The target is bacterial peptide deformylase.

Target sequence: MKIILFGDPALRQTAKPVTVFHKKLGTLIDSMVDTLYSRDDGAALAANQVGILKRIVVIDYEDEYFELVNPEIVEASGEQTDNEGCLSYPGYFGQVKRYDFVKVKYQDRTGKINIIERSGNLARCLQHEIDHLDGILFIDRVVEDFLTHSESKNKIDLSSVISLSKDNN

Starting binder sequence: DPNRPYARATVTVRGVTYAADVNRDLTIISMRRVDADEPNARDVVRRAAARGERLSITVSGAEDRRDARRVQRRVAEALGVQIFF

Predicted structure:
Amino acid sequence: MKIILFGDPALRQTAKPVTVFHKKLGTLIDSMVDTLYSRDDGAALAANQVGILKRIVVIDYEDEYFELVNPEIVEASGEQTDNEGCLSYPGYFGQVKRYDFVKVKYQDRTGKINIIERSGNLARCLQHEIDHLDGILFIDRVVEDFLTHSESKNKIDLSSVISLSKDNN
Amino acid sequence: DPNRPYARATVTVRGVTYAADVNRDLTIISMRRVDADEPNARDVVRRAAARGERLSITVSGAEDRRDARRVQRRVAEALGVQIFF
Repeated sequence: MKIILFGDPALRQTAKPVTVFHKKLGTLIDSMVDTLYSRDDGAALAANQVGILKRIVVIDYEDEYFELVNPEIVEASGEQTDNEGCLSYPGYFGQVKRYDFVKVKYQDRTGKINIIERSGNLARCLQHEIDHLDGILFIDRVVEDFLTHSESKNKIDLSSVISLSKDNN
Repeated sequence: DPNRPYARATVTVRGVTYAADVNRDLTIISMRRVDADEPNARDVVRRAAARGERLSITVSGAEDRRDARRVQRRVAEALGVQIFF
């Protein structure tokens, strides 16, 4: 599938819960994983990032693999601030404040309920992807007023990127 | 055996191809330029990644697709590639 970029309306919309757990869900999840694996530099993908407004996240990060359907943060504590970037805005990153710890309730592709608890980088990743499902982008949570390009080190105004992300293209 | 290759990553940057051997702990145990004898090939690629140059990484020899992805990711991280969510 094609990863959509900031400015696409789907990235600002709220994804709907999955209520039917059949073969088509599994096929969709497999296709999202294929899309994630087409990138050397990607850790995770939310369905919104491929233009699908369903509450589905796939993660393959720090030797852990998750398929999260209808994920919900049910407990969060602590804080951390570190760089984040997004596959939907290639090449830029900014400092983002997150909870250090999260407890996430979710369903697998069969509808079975699972609970995970993570801290640090995986907690950051989980919060980033779950935000996507609510139309929230990492730029909404950057603590500085700029983003930095990973290659050129050039800084761009955060307000310009936020405006781009909310305008119809 | 930490010195035994498990998988190979082919890394291309600016049209130059490198081969990295990776053990079962997913550690790079050797790296060389494919078409020439180039000392410090690992450091050359690390500096290119630090400058933000695009790396293309293809994996062979892994047991399955998920494990090939794990090798690809560990090689990318070892070479300093920025990871995005």

All structures and outcomes here are computed predictions rather than measurements, and real binding may differ.

What do Ile57→Val and Phe84→Ala do to the starting binder, the first parent? Ile57's backbone hydrogen-bonds to target Asp40. Phe84, in the terminal loop, makes backbone hydrogen bonds with target Asp41 and Ala43 and rests against Asp41, Gly85, Cys86, Leu87 and Gly91.

Result: The pair is predicted to be neutral, and the parent stays. Val57 touches target Asp40, while Ala84 keeps the backbone bonds but stops packing against target Asp41 and Gly91. Those bonds need no ring, which may explain the tolerance.

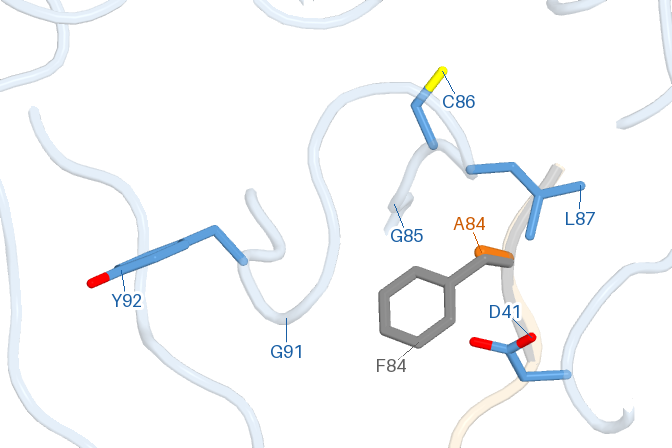
Phe84→Ala near target Asp41, Cys86 and Leu87, with the old side chain gray, the new one orange and target residues blue. Here and below, any dashes link polar atoms that lie close in one sampled model; the discussion ignores those that don't recur across predictions.

How does Arg73→Ala fare? From the binder's second helix, Arg73 hydrogen-bonds to the backbone of target Gly42 and Asp60 and touches Ala43.

Result: The candidate ranks far lower and is dropped, with no reliable placement on the target. Alanine probably lacks the reach and the donor groups to bridge those backbone sites.

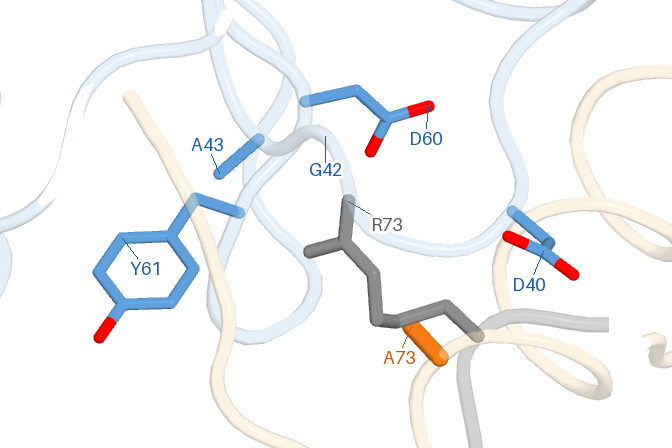
Arg73→Ala beside target Gly42, Ala43 and Asp60.

What happens with Ile57→Ala and Arg66→Glu? Ile57, in a strand, bonds through its backbone to target Asp40, and Arg66, in the second helix, lies against target Tyr65.

Result: Predicted to be very harmful, the pair is discarded. No dependable complex emerges. Glutamate may be repelled by this acidic surface, or alanine may weaken the strand's packing; the two effects cannot be separated.

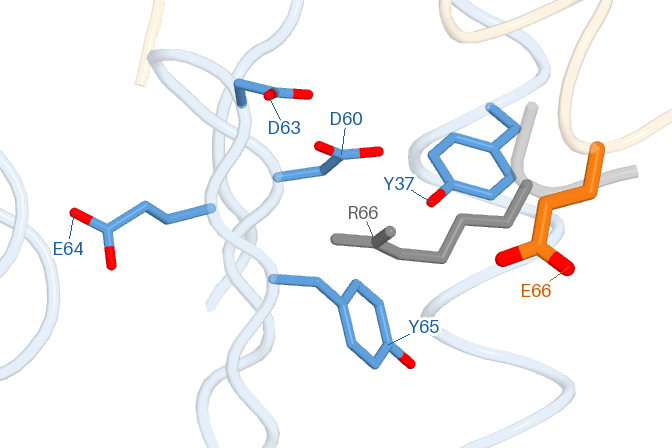
Arg66→Glu near target Tyr37, Asp60, Asp63 and Tyr65.

What about Arg73→Phe with Phe85→Val? Arg73 bonds to the target backbone at Gly42 and Asp60. Phe85 sits among target Ala43, Tyr61, Glu84, Arg124, Cys125 and His128, making backbone bonds with Gly85 and Leu87.

Result: This candidate ranks far lower, so the parent stands. Its position on the target is uncertain. Losing arginine's hydrogen bonds could be enough, as Arg73→Ala suggests, though valine may also underfill the pocket.

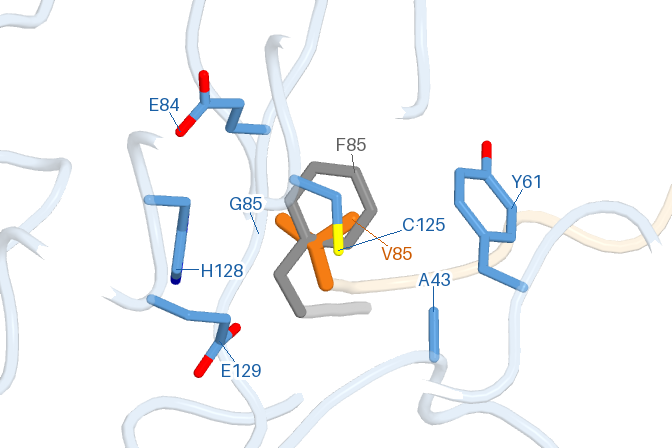
Phe85→Val among target Tyr61, Cys125 and His128.

How do Arg69→Trp and Phe85→Leu compare with the parent? Arg69, in the second helix, touches target Tyr37 and bonds to the backbone of Arg39 and Gly42. Phe85 occupies the pocket around target Tyr61 and His128.

Result: The candidate ranks higher and becomes the parent. Trp69 lies against target Tyr37 and Asp60, keeping the Arg39 bond. Leu85 stays in the pocket but gives up target Ala43 and Leu87. Binder Arg66 gains a hydrogen bond to target Tyr37, and binder Arg70 a salt bridge to target Asp60, although binder Glu77 now approaches the like-charged target Glu62. Tryptophan's broad ring, leucine's fit or both may be responsible.

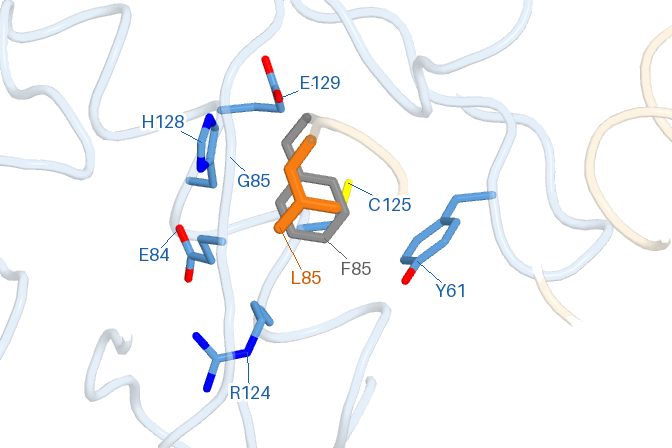
Phe85→Leu among target Tyr61, Arg124, Cys125 and His128.

What follows from Arg74→Ala and Glu77→Asp, both in the second helix? Arg74 forms a salt bridge with target Asp63, while Glu77 is close to target Glu62.

Result: The pair is predicted to be deleterious and is not kept. Neither new residue holds a steady contact. Binder Arg70 picks up target Asp63, but binder Gln82 loses its hydrogen bond to target Asn83. Removing a positive charge may cost more than easing the repulsion gains.

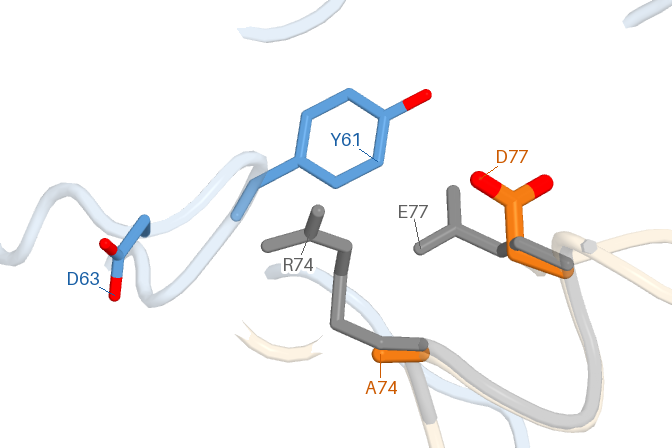
Arg74→Ala and Glu77→Asp with target Tyr61 and Asp63.

Where do Arg66→Ile and Phe84→Tyr lead? Arg66 hydrogen-bonds to target Tyr37 and touches both it and Tyr65. Phe84 lies along target Asp41, Gly85 through Leu87, Pro90, Gly91 and Phe93.

Result: Together they are predicted to be beneficial, and both carry forward. Ile66 retains packing against target Tyr37, and Tyr84 adds a hydrogen bond to the backbone of target Gly91. Binder Arg73 loses its bond to target Asp60, and binder Ile83 its contact with target Ala43. The new hydroxyl plausibly helps, but isoleucine's nonpolar surface may contribute too.

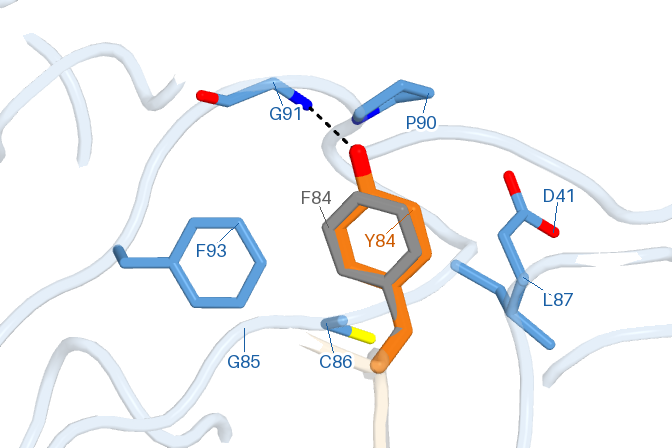
Phe84→Tyr beside target Leu87, Pro90, Gly91 and Phe93.

What is the effect of Gly52→Arg with Leu85→Phe? Gly52, in a binder loop, just grazes target Ser150, Glu151 and Lys153. Leu85 fills the pocket by target Tyr61 and His128.

Result: The candidate ranks far lower and is set aside. Phe85 regains target Ala43 and Leu87. Arg52 presses against the residues glycine grazed, bringing its positive charge near target Lys153, and binder Ala50 loses its backbone hydrogen bond to that lysine. Crowding and repulsion are plausible causes, though phenylalanine may share the blame.

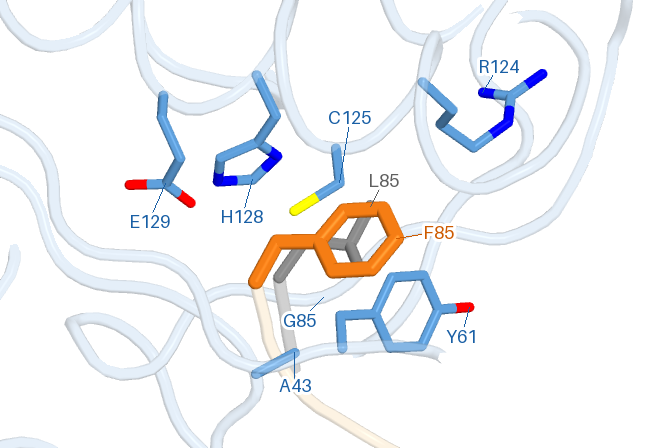
Leu85→Phe among target Ala43, Tyr61 and His128.

How does the binder respond to Gly52→Tyr and Arg54→Asn? Gly52 skims the target around Ser150, and Arg54, its loop neighbour, forms a salt bridge with target Glu151.

Result: The mutations are predicted to be strongly deleterious, leaving the parent in place. Tyr52 only brushes target Glu151, and Asn54 finds no lasting partner. Binder Ala50 and Gln72 lose their hydrogen bonds to target Lys153 and Asp40, respectively. Both the added bulk and the missing salt bridge could matter.

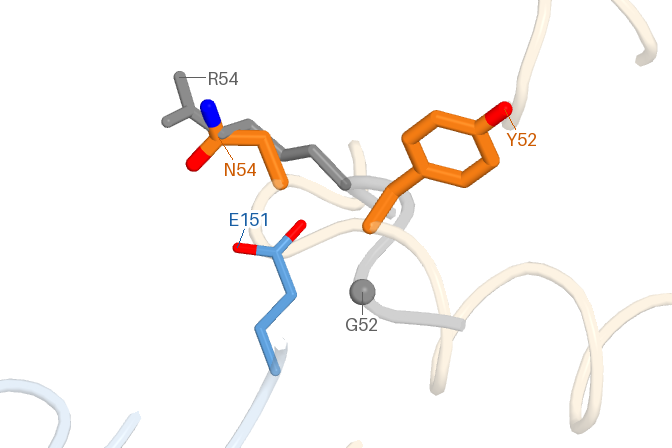
Gly52→Tyr and Arg54→Asn near target Glu151, with the old binder laid onto the new pose.

What do Arg51→Ser and Arg70→Glu bring? Arg51, in the first helix, has only glancing contact with target Glu151 and Lys153. Arg70 rests against target Asp60 in a salt bridge.

Result: Ranking far lower, this candidate is rejected. It cannot be placed on the target with confidence. Turning the Asp60 attraction into repulsion seems the likelier cause, although serine's effect is not isolated.

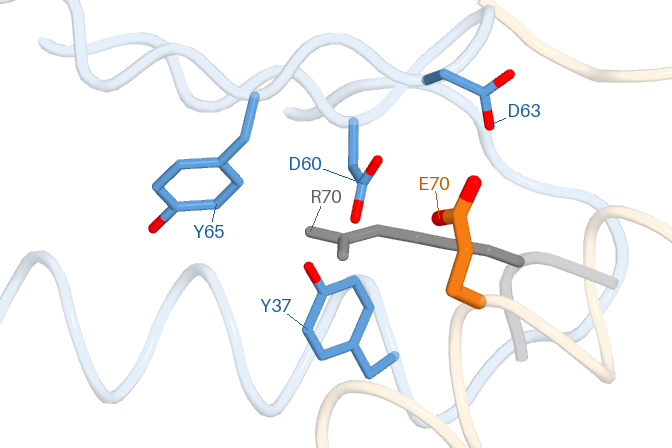
Arg70→Glu near target Asp60, Asp63 and Tyr65.

What if Gly52→Arg is paired with Trp69→Arg? Gly52 lightly touches target Ser150, Glu151 and Lys153. Trp69 covers target Leu36, Tyr37 and Asp60 and bonds to the Arg39 backbone.

Result: The pair is predicted to be very harmful and is dropped. Arg52 hydrogen-bonds to target Ser150, but binder Ala50 again lets go of target Lys153. Arg69 engages only target Tyr37, while binder Ile66 and Arg70 lose packing. The damage may come from both sites.

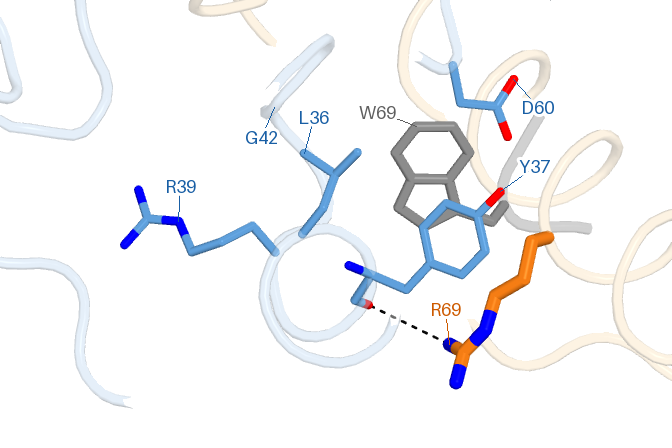
Trp69→Arg beside target Leu36, Tyr37, Arg39 and Asp60.

How do the aromatic swaps Trp69→Tyr and Tyr84→Trp fare? Trp69 spans target Leu36, Tyr37 and Asp60, while Tyr84 follows the target loop around Leu87 and bonds to the Gly91 backbone.

Result: The candidate ranks far lower, and neither swap is kept. No trustworthy arrangement is found, so contacts cannot explain the drop. Tyrosine may cover too little at position 69, or tryptophan may be too bulky at 84.

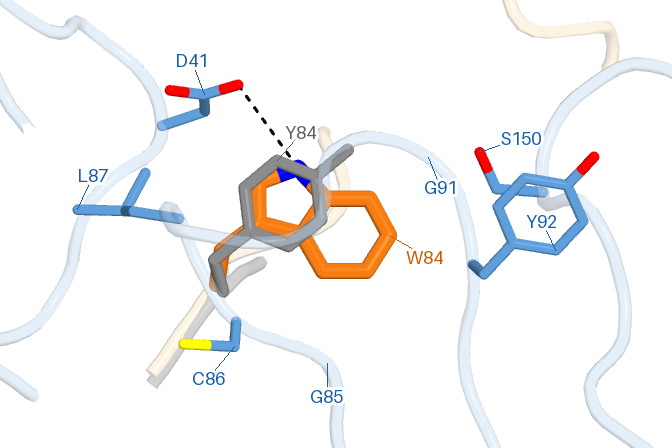
Tyr84→Trp near target Asp41, Leu87 and Gly91.

What does Ile83→Pro do alone? In the binder's terminal loop, Ile83 leans on target Asp41 and Gly42.

Result: Proline is predicted to be helpful and joins the parent. It contacts target Ala43 and Tyr61 instead, while binder Gln82 stops touching target Phe93. Besides offering different packing, its ring restricts the backbone and may hold binder Tyr84 and Leu85 in a suitable shape.

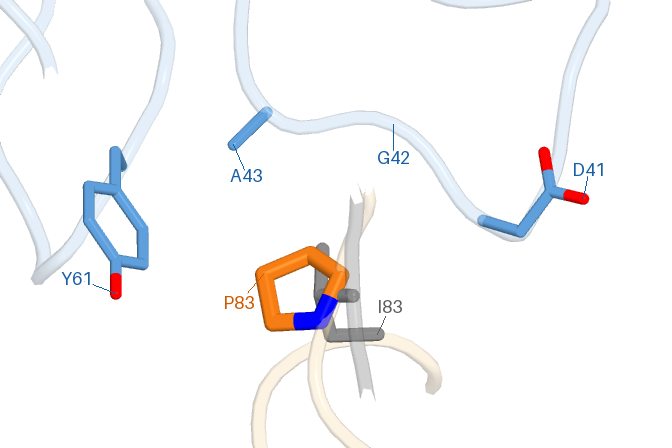
Ile83→Pro with target Asp41, Gly42, Ala43 and Tyr61.

How does Arg73→Ala fare in this parent? Here Arg73 hydrogen-bonds to the backbone of target Asp40.

Result: It ranks lower, so arginine stays. Ala73 makes no consistent target contact. The penalty is smaller than in the starting binder, perhaps because the rest of the interface now gives more support.

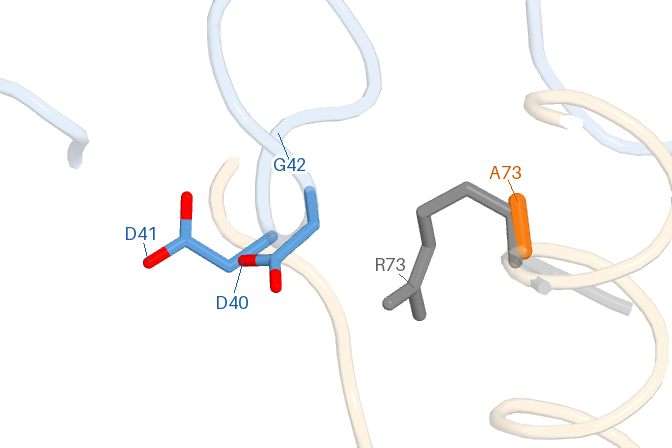
Arg73→Ala beside target Asp40, Asp41 and Gly42.

What comes of Gly52→Ser by itself? Gly52 scarcely meets target Ser150, Glu151 and Lys153.

Result: The mutation is predicted to be highly deleterious and is discarded. Ser52 hydrogen-bonds to target Lys153 and the Ser150 backbone and touches Glu151, yet binder Ala50 loses its bond to target Lys153. That loss accompanies serine, arginine and tyrosine alike, suggesting that this loop needs glycine's small size or backbone freedom more than extra contacts.

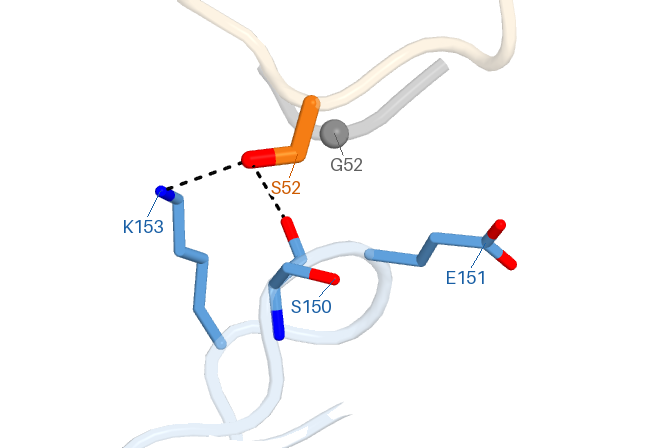
Gly52→Ser near target Ser150, Glu151 and Lys153.

What happens with Arg51→Lys and Arg73→Gln? Arg51 grazes target Glu151 and Lys153, and Arg73 bonds to the backbone of target Asp40.

Result: The candidate ranks lower and is not adopted. Lys51 keeps the same faint contacts, while Gln73 bonds to the backbone of target Gly42 instead. Losing arginine's charge and reach near the target's acidic loop is the likelier explanation, though the mutations are not tested separately.

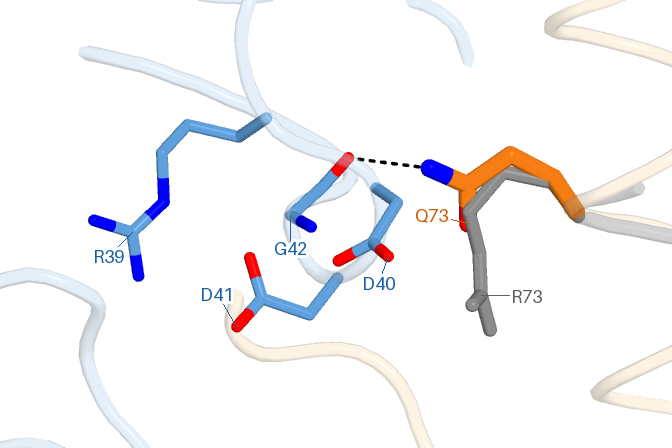
Arg73→Gln near target Asp40, Asp41 and Gly42.

The best design overall is the Ile83→Pro candidate, which also carries Arg66→Ile, Arg69→Trp, Phe84→Tyr and Phe85→Leu. It ranks far higher than the starting binder, and its interface is predicted with confidence.

Final binder sequence: DPNRPYARATVTVRGVTYAADVNRDLTIISMRRVDADEPNARDVVRRAAARGERLSITVSGAEDRIDAWRVQRRVAEALGVQPYL

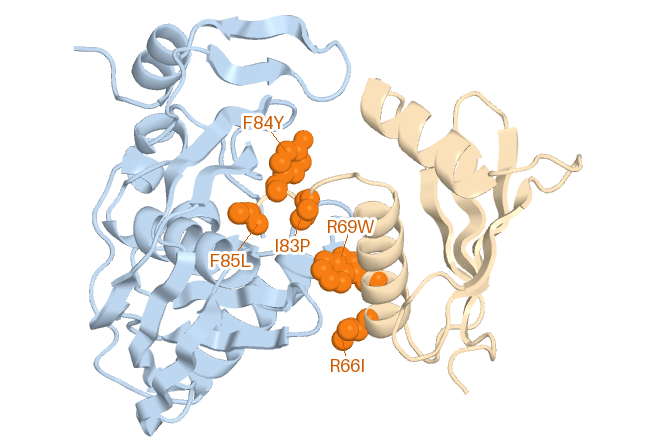
The whole final complex, with the target pale blue, the binder pale orange and side chains that differ from the start as orange spheres.

The predictions favor a binder whose terminal loop makes backbone hydrogen bonds with target Asp41, Ala43 and Gly85. The preferred loop has a rigid proline at 83, a tyrosine at 84 reaching target Gly91, and a leucine at 85 in the pocket by target Tyr61 and His128. On the second helix, they favor nonpolar Ile66 and broad, aromatic Trp69 against target Tyr37. Only proline's benefit is isolated; the other gains come in pairs.

They also favor arginines facing the target's acidic surface: binder positions 54, 70 and 74 pair with target Glu151, Asp60 and Asp63, and binder Arg73 reaches the backbone of target Asp40. Binder position 52 is best left as glycine, preserving the bond from Ala50 to target Lys153. The clearest things to avoid are a side chain at 52 and the loss of Arg73. Paired mutations also argue against glutamate at 66 or 70 and against replacing Trp69.